The target is an HTH hxlR-type domain-containing protein.

Target sequence: MRKENSTNTINKKIINNICSTAHTLSVIGGRWKPSILWLLLDNKLRYNELRKAIPGISERVLVLQLRELENDQLVKRVIFPEVPPRVEYELTPLGRSMEVMLQHMTDWGAMHRKHSSKQVKELVTEDKA

Starting nanobody (VHH), numbered sequentially along the chain: QVQLQESGGGLVQAGGSLRLSCAASGSTSSIIFTGWYRQAPGKEREFVAGIVSDGGTAYADSVKGRFTISRDNAKNTVYLQMNSLKPEDTAVYYCAVAAKGSTSGNVDPNGVADYWGQGTQVTVSS

The predicted pose of the binder on its target:
């Protein structure tokens, strides 16, 4: 009983120490942020270029995602004094440091997609045999 | 967060001058762009002039040569000097800023402005 509060405190410290992966997901997780970061790896992009490159994202959602990435210091907004003003987005050095991780995520995703397609194809072939 | 207060509007005769002020408060060091926009009754809001944090400026063709945007960093204020005013310049003028770390829920389709002022009326009589 008295050690129950102490045990809960120790468990929270262990979770926080182990949770670096969870922290990463809290920063870049979700439907849109990894795709935005991936698109910006080698290109500065305008708002409309990003929107067109991510099917299904709404204007409101894209703006909010970009602001969150900016707040987390992964994306930088650059404004050019044109008529009308032109906005480009690019990765910061911190954002660019995620390149290897994003590449590994992409590679694993492609491998898993191929694995899933192979299982469906094998089931269809067995039925015809 | 950034708050904006416009001032300096009013009634002026054609050919006259006005200076609009956009005073910023709050997290002003985060501002990367300040722009002036205007909206006449029944018309879409349009860009008038803007200044980026490094000093670069842009002007709509309709005001080029007549309007000058400038910034006073000590006062966190951006000015729009409007000379040779015409009746077609009559509109509500809005100040808008882009700021790093914005949490604004306002949506700008091109992603430029995060915060807007309340607007100041400019009326140019013939």
């Amino acid at each position: 009983m008295r050690k129950e509060n102490s045990t809960n405190t120790i468990n929270k410290k262990i979770i926080n120490n182990i949770c670096s992966t969870a922290h990463t997901l809290s920063v870049i997780g979700g439907r849109w942020k990894p795709s935005i970061l991936w698109l910006l790896l080698d290109n500065k992009l305008r708002y409309n270029e990003l929107r067109k490159a991510i099917p299904g994202i709404s204007e409101r959602v894209l703006v909010l995602q970009l602001r969150e990435l900016e707040n987390d210091q992964l994306v930088k907004r650059v404004i050019f004094p044109e008529v009308p003003p032109r906005v480009e987005y690019e990765l910061t050095p911190l954002g660019r440091s995620m390149e290897v991780m994003l590449q590994h995520m992409t590679d694993w995703g492609a491998m898993h997609r191929k694995h899933s397609s192979k299982q469906v194809k094998e089931l269809v072939t067995e039925d015809k045999a | 967060q950034v708050q904006l207060q416009e001032s300096g509007g009013g009634l002026v005769q054609a050919g006259g001058s006005l200076r609009l002020s956009c005073a910023a408060s709050g997290s002003t060091s985060s501002i990367i762009f300040t722009g002036w926009y205007r909206q006449a009754p029944g018309k879409e809001r349009e860009f008038v002039a803007g200044i980026v944090s490094d000093g670069g400026t842009a002007y709509a063709d309709s005001v080029k040569g007549r309007f000058t945007i400038s910034r006073d960093n000590a006062k966190n204020t951006v000015y729009l000097q409007m000379n040779s005013l015409k009746p077609e310049d009559t509109a509500v003028y809005y100040c808008a800023v882009a700021a790093k770390g914005s949490t604004s829920g306002n949506v700008d389709p091109n992603g430029v402005a995060d915060y807007w002022g309340q607007g100041t009326q400019v009326t140019v009589s013939s």

All structures and binding outcomes here are computed predictions, with no affinity measurements behind them.

## Variant 1: D114I

With D114I in CDR3, the nanobody is predicted to bind far worse than the starting design, which serves as the first template. Binder D114 forms salt bridges with target R67 and R77, and with isoleucine there, no reliable bound structure emerges. The likely cause is that a hydrocarbon side chain offers nothing to balance the positive charge of the arginines.

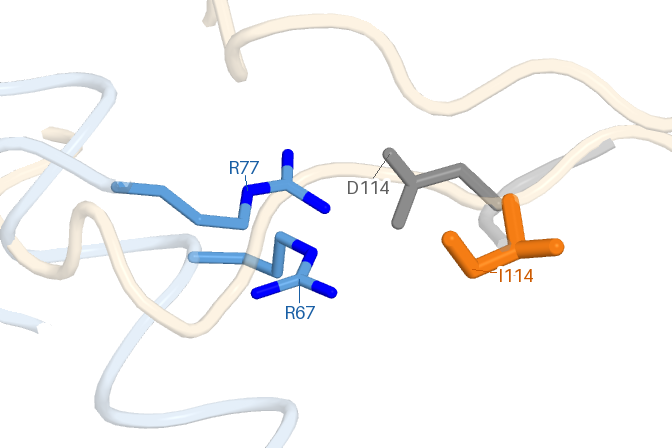
D114I overlaid on the template's pose, with the old side chain in gray, the new one in orange, and target R67 and R77 in blue. In every panel, a dashed line is a polar contact in that particular model; the discussion ignores those that don't recur across predictions.

## Variant 2: V107P

The CDR3 replacement V107P leaves predicted binding about the same. Valine lies against target E59 and R60, whereas proline meets V63, a turn further along that helix. Binder G101 also gains a backbone hydrogen bond to target E70. The exchange of contacts appears roughly even, and the template keeps its valine.

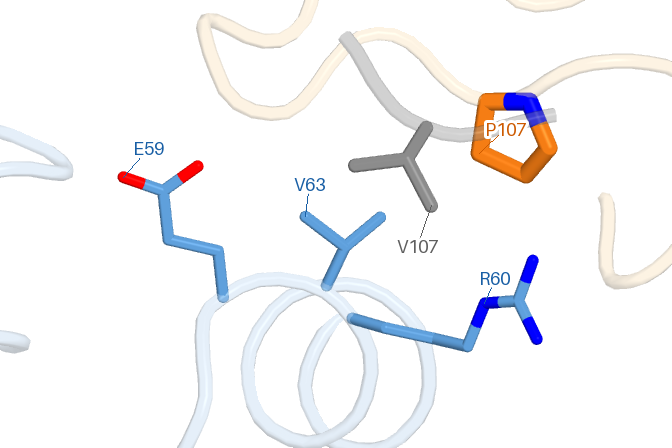
V107P with target E59, R60 and V63.

## Variant 3: V52F/A98L

Combining V52F in CDR2 with A98L in CDR3 makes the design much less likely to bind, by the model. In the template, V52 rests on target I79 and P81, while A98 only grazes target R77 and I79. The variant cannot be placed on the target with confidence. Both replacements add bulk, so crowding is plausible, but neither can be blamed individually.

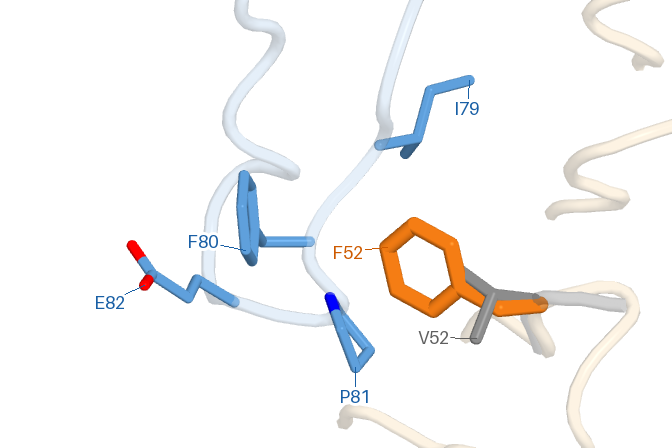
V52F superimposed on the template's pose, beside target I79, F80, P81 and E82.

## Variant 4: D114S

D114S in CDR3 is predicted to be damaging. Serine is small and polar, but it cannot reproduce the aspartate's salt bridges to target R67 and R77, and the bound arrangement becomes uncertain. Since both a polar and a hydrophobic replacement fall short, the negative charge is probably what matters here.

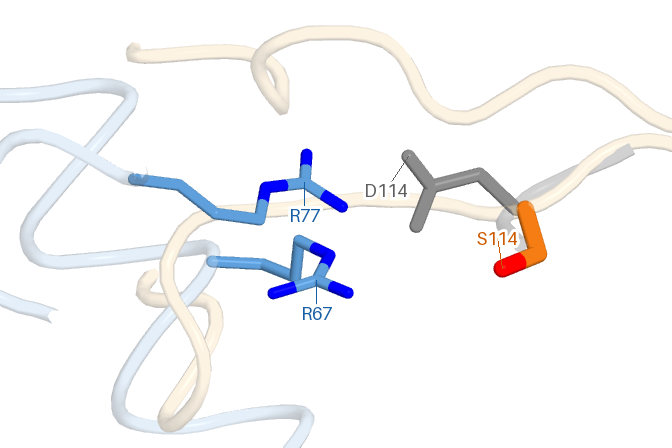
D114S laid over the template's pose, with target R67 and R77.

## Variant 5: V52F/T57S

Predicted binding is greatly reduced by V52F/T57S, both in CDR2. Binder V52 normally contacts target I79 and P81, and T57 just reaches P81; the variant yields no dependable complex to compare. V52F is shared with variant 3, which suggests that an aromatic ring is too large for this spot, although it is never tested alone.

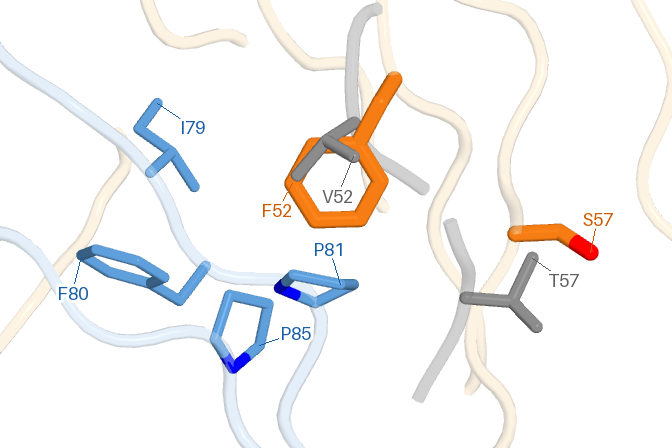
V52F/T57S near target I79, F80, P81 and P85.

## Variant 6: A58K

The variant carrying A58K in CDR2 is predicted to bind much worse. Alanine sits against P81 and E82 in a target loop. Lysine might look like a natural partner for E82, yet the model finds no convincing way to seat this variant. One reading is that the loop approaches closely enough to suit a methyl group and leaves little room for a long, charged chain.

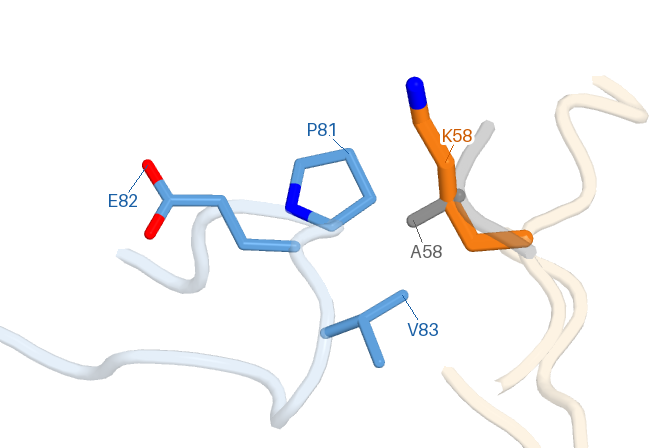
A58K alongside target P81, E82 and V83.

## Variant 7: S104T

S104T in CDR3 is predicted to be tolerated, with no clear benefit. Serine and threonine alike make only marginal contact with target L64, so the added methyl group seems to have little to engage. Binder D114 picks up packing against target R67, but the starting design remains the template.

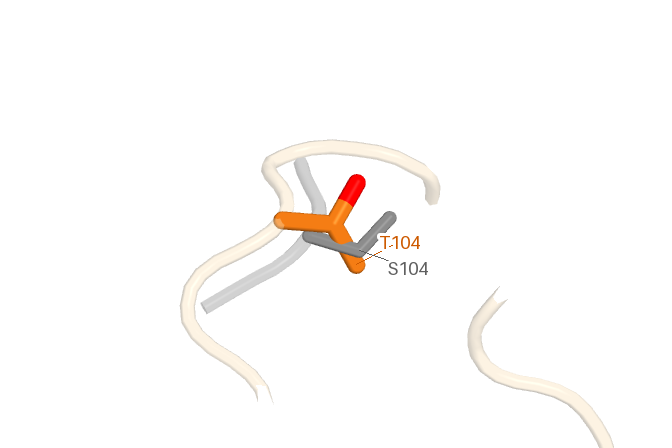
S104T, with no target residue near enough to be drawn.

## Variant 8: V112A

Predicted binding is improved by V112A in CDR3. Valine contacts target P85 and V87 and makes a backbone hydrogen bond to R77; alanine keeps only the P85 contact. Elsewhere, binder F47 now reaches target P84 and binder P109 meets target Y47, while binder G111 loses its backbone hydrogen bond to target R67.

The smaller side chain may let the surrounding residues settle more comfortably, outweighing the local losses. This variant becomes the template.

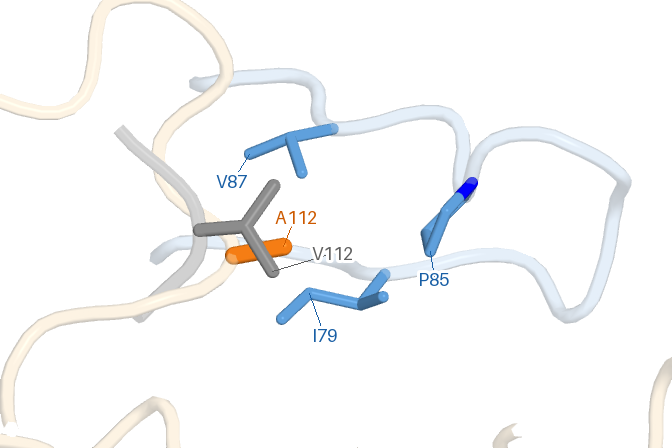
V112A with target I79, P85 and V87.

## Variant 9: V52T/G101Q

V52T/G101Q, spanning CDR2 and CDR3, is predicted to be advantageous. Threonine has nearly the shape of valine and preserves the contact with target P81. Binder G101 only brushes target R67, E70 and N71, whereas glutamine lies against N71 and forms a backbone hydrogen bond with it. Binder V107 gains contact with target V63, and binder F47 loses target P84.

The new N71 interactions make G101Q an attractive explanation, but this variant does not separate the two replacements. Both are carried into the template.

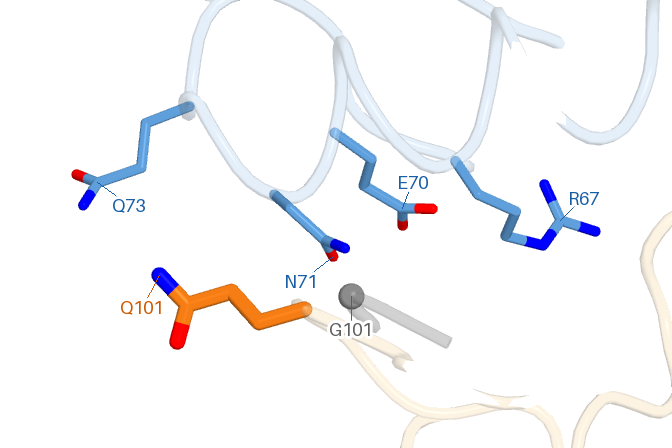
G101Q among target R67, E70, N71 and Q73.

## Variant 10: Y59N

With Y59N in CDR2, predicted binding is essentially unchanged. Tyrosine has only a glancing contact with target V83, and the same holds for asparagine. The aromatic ring apparently adds little at this edge of the interface, and the replacement is not kept.

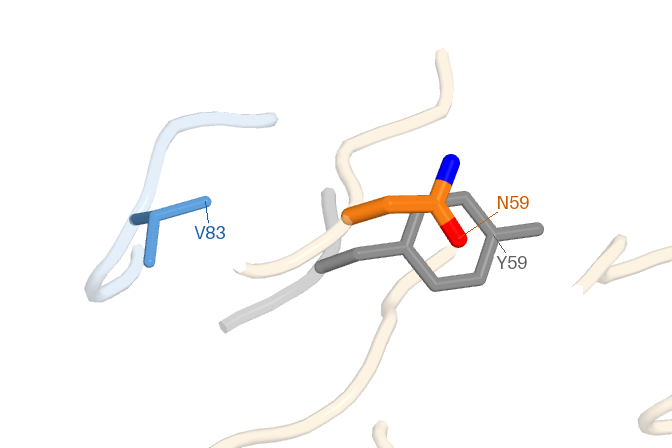
Y59N next to target V83.

## Variant 11: A98R

A98R in CDR3 is predicted to be severely damaging. The alanine lies just within reach of target R77 and I79, and with arginine the model gives no trustworthy placement. A long, positive side chain could both crowd the site and repel R77. Crowding would also fit variant 3, which includes leucine at this position.

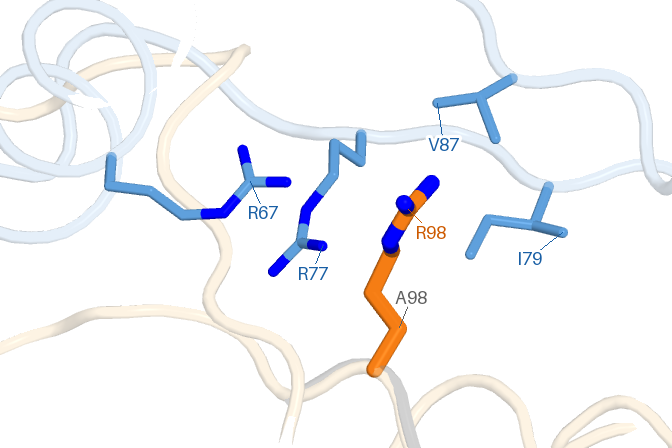
A98R overlaid on the template's pose, with target R67, R77, I79 and V87.

## Variant 12: Y59A

The CDR2 variant Y59A is about as likely to bind as the template, by the model. Alanine, like tyrosine, only skims target V83. Together with Y59N, this suggests that the interface depends little on the size or polarity of this side chain. The template retains Y59.

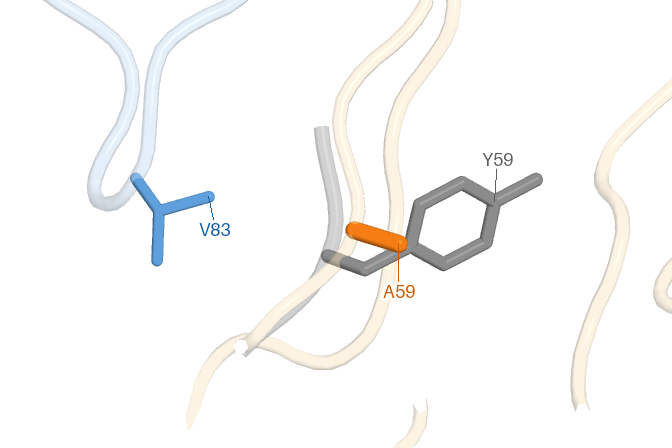
Y59A next to target V83.

## Variant 13: F33L/N110F

Pairing F33L in CDR1 with N110F in CDR3 sharply reduces predicted binding. The ring of binder F33 lies against target I79 and P85, while N110 has slight contact with target V87. No well-defined complex is obtained for the variant. Leucine may cover the hydrophobic patch less well, or the new phenylalanine may not fit; the two effects cannot be told apart.

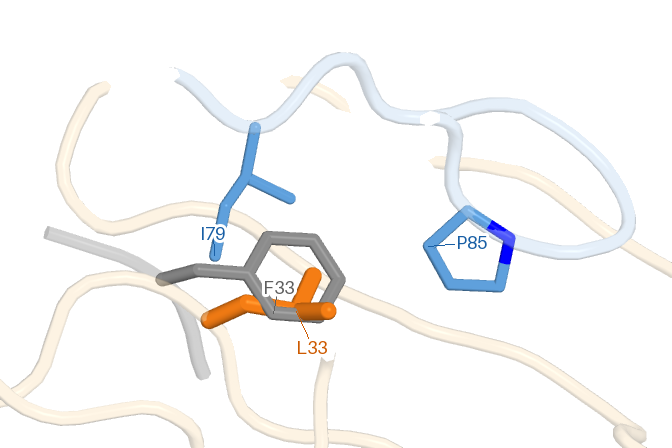
F33L with target I79 and P85.

## Variant 14: T52V/V107P

T52V/V107P, which restores the CDR2 valine and puts proline into CDR3, is predicted to be tolerated without advantage. Binder position 52 contacts target P81 either way. At 107, proline keeps target V63 and trades R60 for L64, while binder G105 gains a backbone hydrogen bond to R60.

V107P is also neutral in variant 2, so valine and threonine seem interchangeable at 52. That indirectly points to G101Q in variant 9, without proving its role. The template stays as it is.

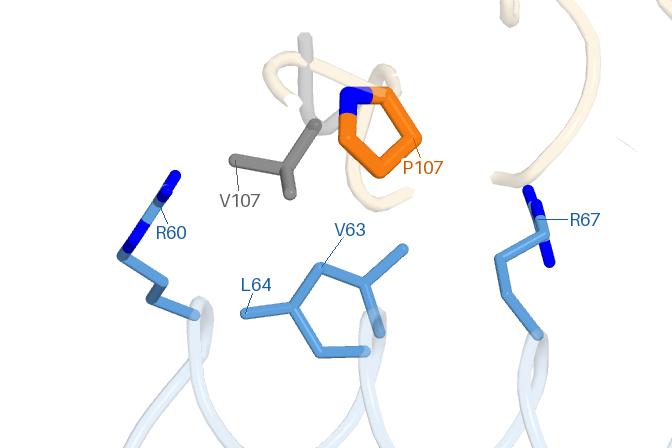
V107P beside target R60, V63, L64 and R67.

## Variant 15: G111P

With G111P in CDR3, the nanobody is predicted to bind better. In the current template, glycine makes a backbone hydrogen bond to target R77. Proline preserves it and adds contacts with target Y47, V63 and V87. Binder S102 also comes to rest against target R67, while binder P109 gives up target Y47.

The proline ring probably fills a hydrophobic recess that glycine leaves empty, and it may stiffen the loop as well. G111P joins the template.

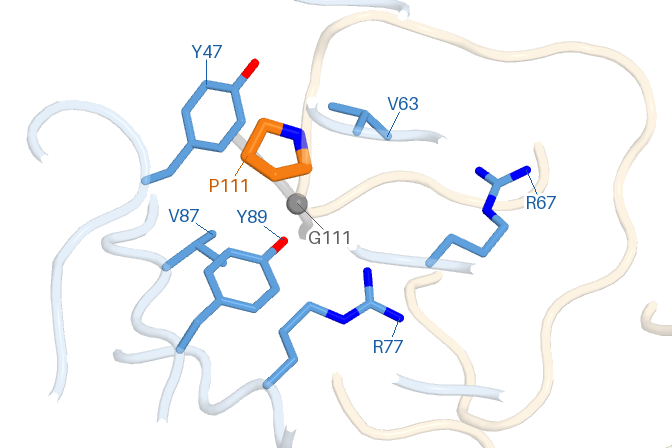
G111P among target Y47, V63, R67, R77, V87 and Y89.

## Variant 16: A112V

Returning to the original CDR3 residue with A112V reduces predicted binding. Alanine contacts target P85, whereas valine now meets I79 instead, and binder I32 gains contact with target R77. These contacts alone do not explain the decline. The result does agree with variant 8: alanine is preferred to valine in both backgrounds, and it stays.

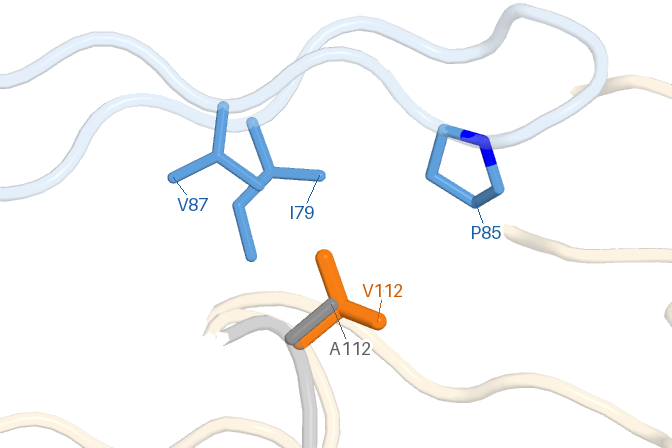
A112V with target I79, P85 and V87.

## Variant 17: T57L

T57L in CDR2 makes no appreciable difference to predicted binding. Threonine sits at the fringe of target P81, and leucine engages it no more closely. Extra hydrophobic surface presumably brings little unless it is buried against the target, and the template keeps T57.

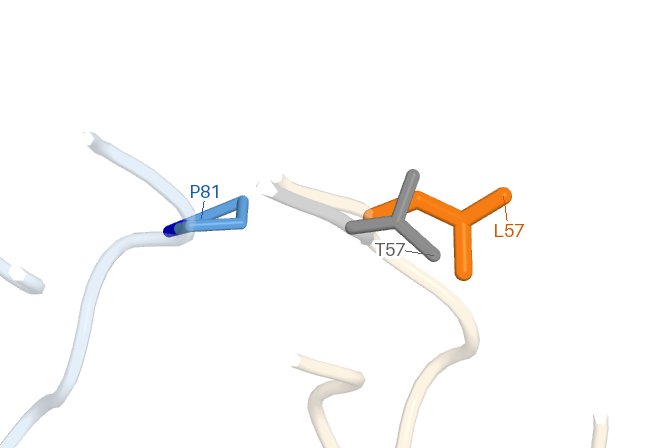
T57L near target P81.

## Variant 18: K100T

The CDR3 variant K100T is predicted to bind about as well as the template. Lysine makes only faint contact with target E70, with no salt bridge, and threonine is similarly peripheral to target E70 and R77. The positive charge therefore seems dispensable despite the nearby glutamate. The replacement is not adopted.

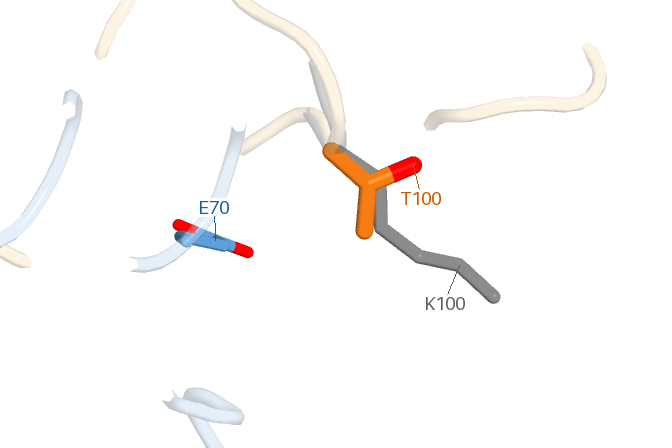
K100T near target E70.

## Final design

The best design is variant 15, which carries V52T/G101Q/G111P/V112A relative to the start. It is predicted to bind far better than the starting nanobody, and its interface is modelled with confidence.

Final sequence: QVQLQESGGGLVQAGGSLRLSCAASGSTSSIIFTGWYRQAPGKEREFVAGITSDGGTAYADSVKGRFTISRDNAKNTVYLQMNSLKPEDTAVYYCAVAAKQSTSGNVDPNPAADYWGQGTQVTVSS

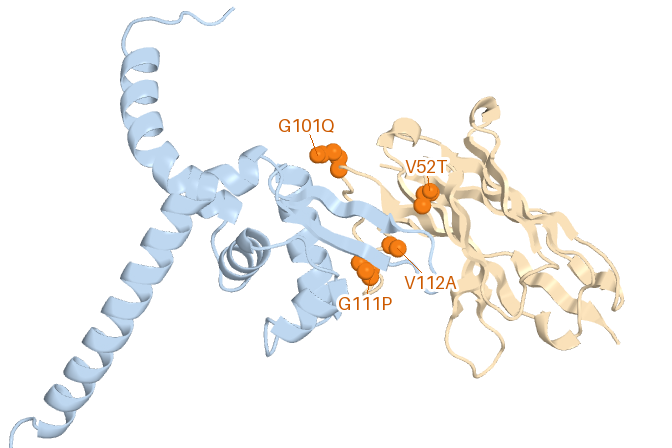
The whole final complex, with the target in pale blue, the binder in pale orange and the side chains that differ from the start as orange spheres.

## What the target wants

The predictions favor a negative charge facing target R67 and R77, supplied by binder D114. Hydrogen bonds surround these salt bridges: binder A99 and P111 make backbone bonds to R77, and binder S102 and S104 bond to R67. Along the same helix as R67, binder V107 contacts target R60 and L64, and proline is an acceptable alternative. Binder Q101 arrives as part of a favorable pair, although in the final model it is S102 that bonds to target N71.

They also favor closely fitted, mostly nonpolar side chains over the target's I79 to V87 stretch. Binder I32, F33 and framework F47 together cover target I79, V83 and P85. Proline suits binder position 111, against target Y47, V63 and V87, and alanine suits 112. Near target P81, compact residues do best: valine or threonine at binder 52 and alanine at 58.

The predictions argue against removing the charge at 114, restoring valine at 112, or placing long, positive side chains at 58 or 98. V52F, A98L, F33L and N110F also warrant caution, though they appear only in paired replacements. The individual replacements tried at binder 57, 59, 100 and 104, all at positions with little contact at the time, leave predicted binding about the same.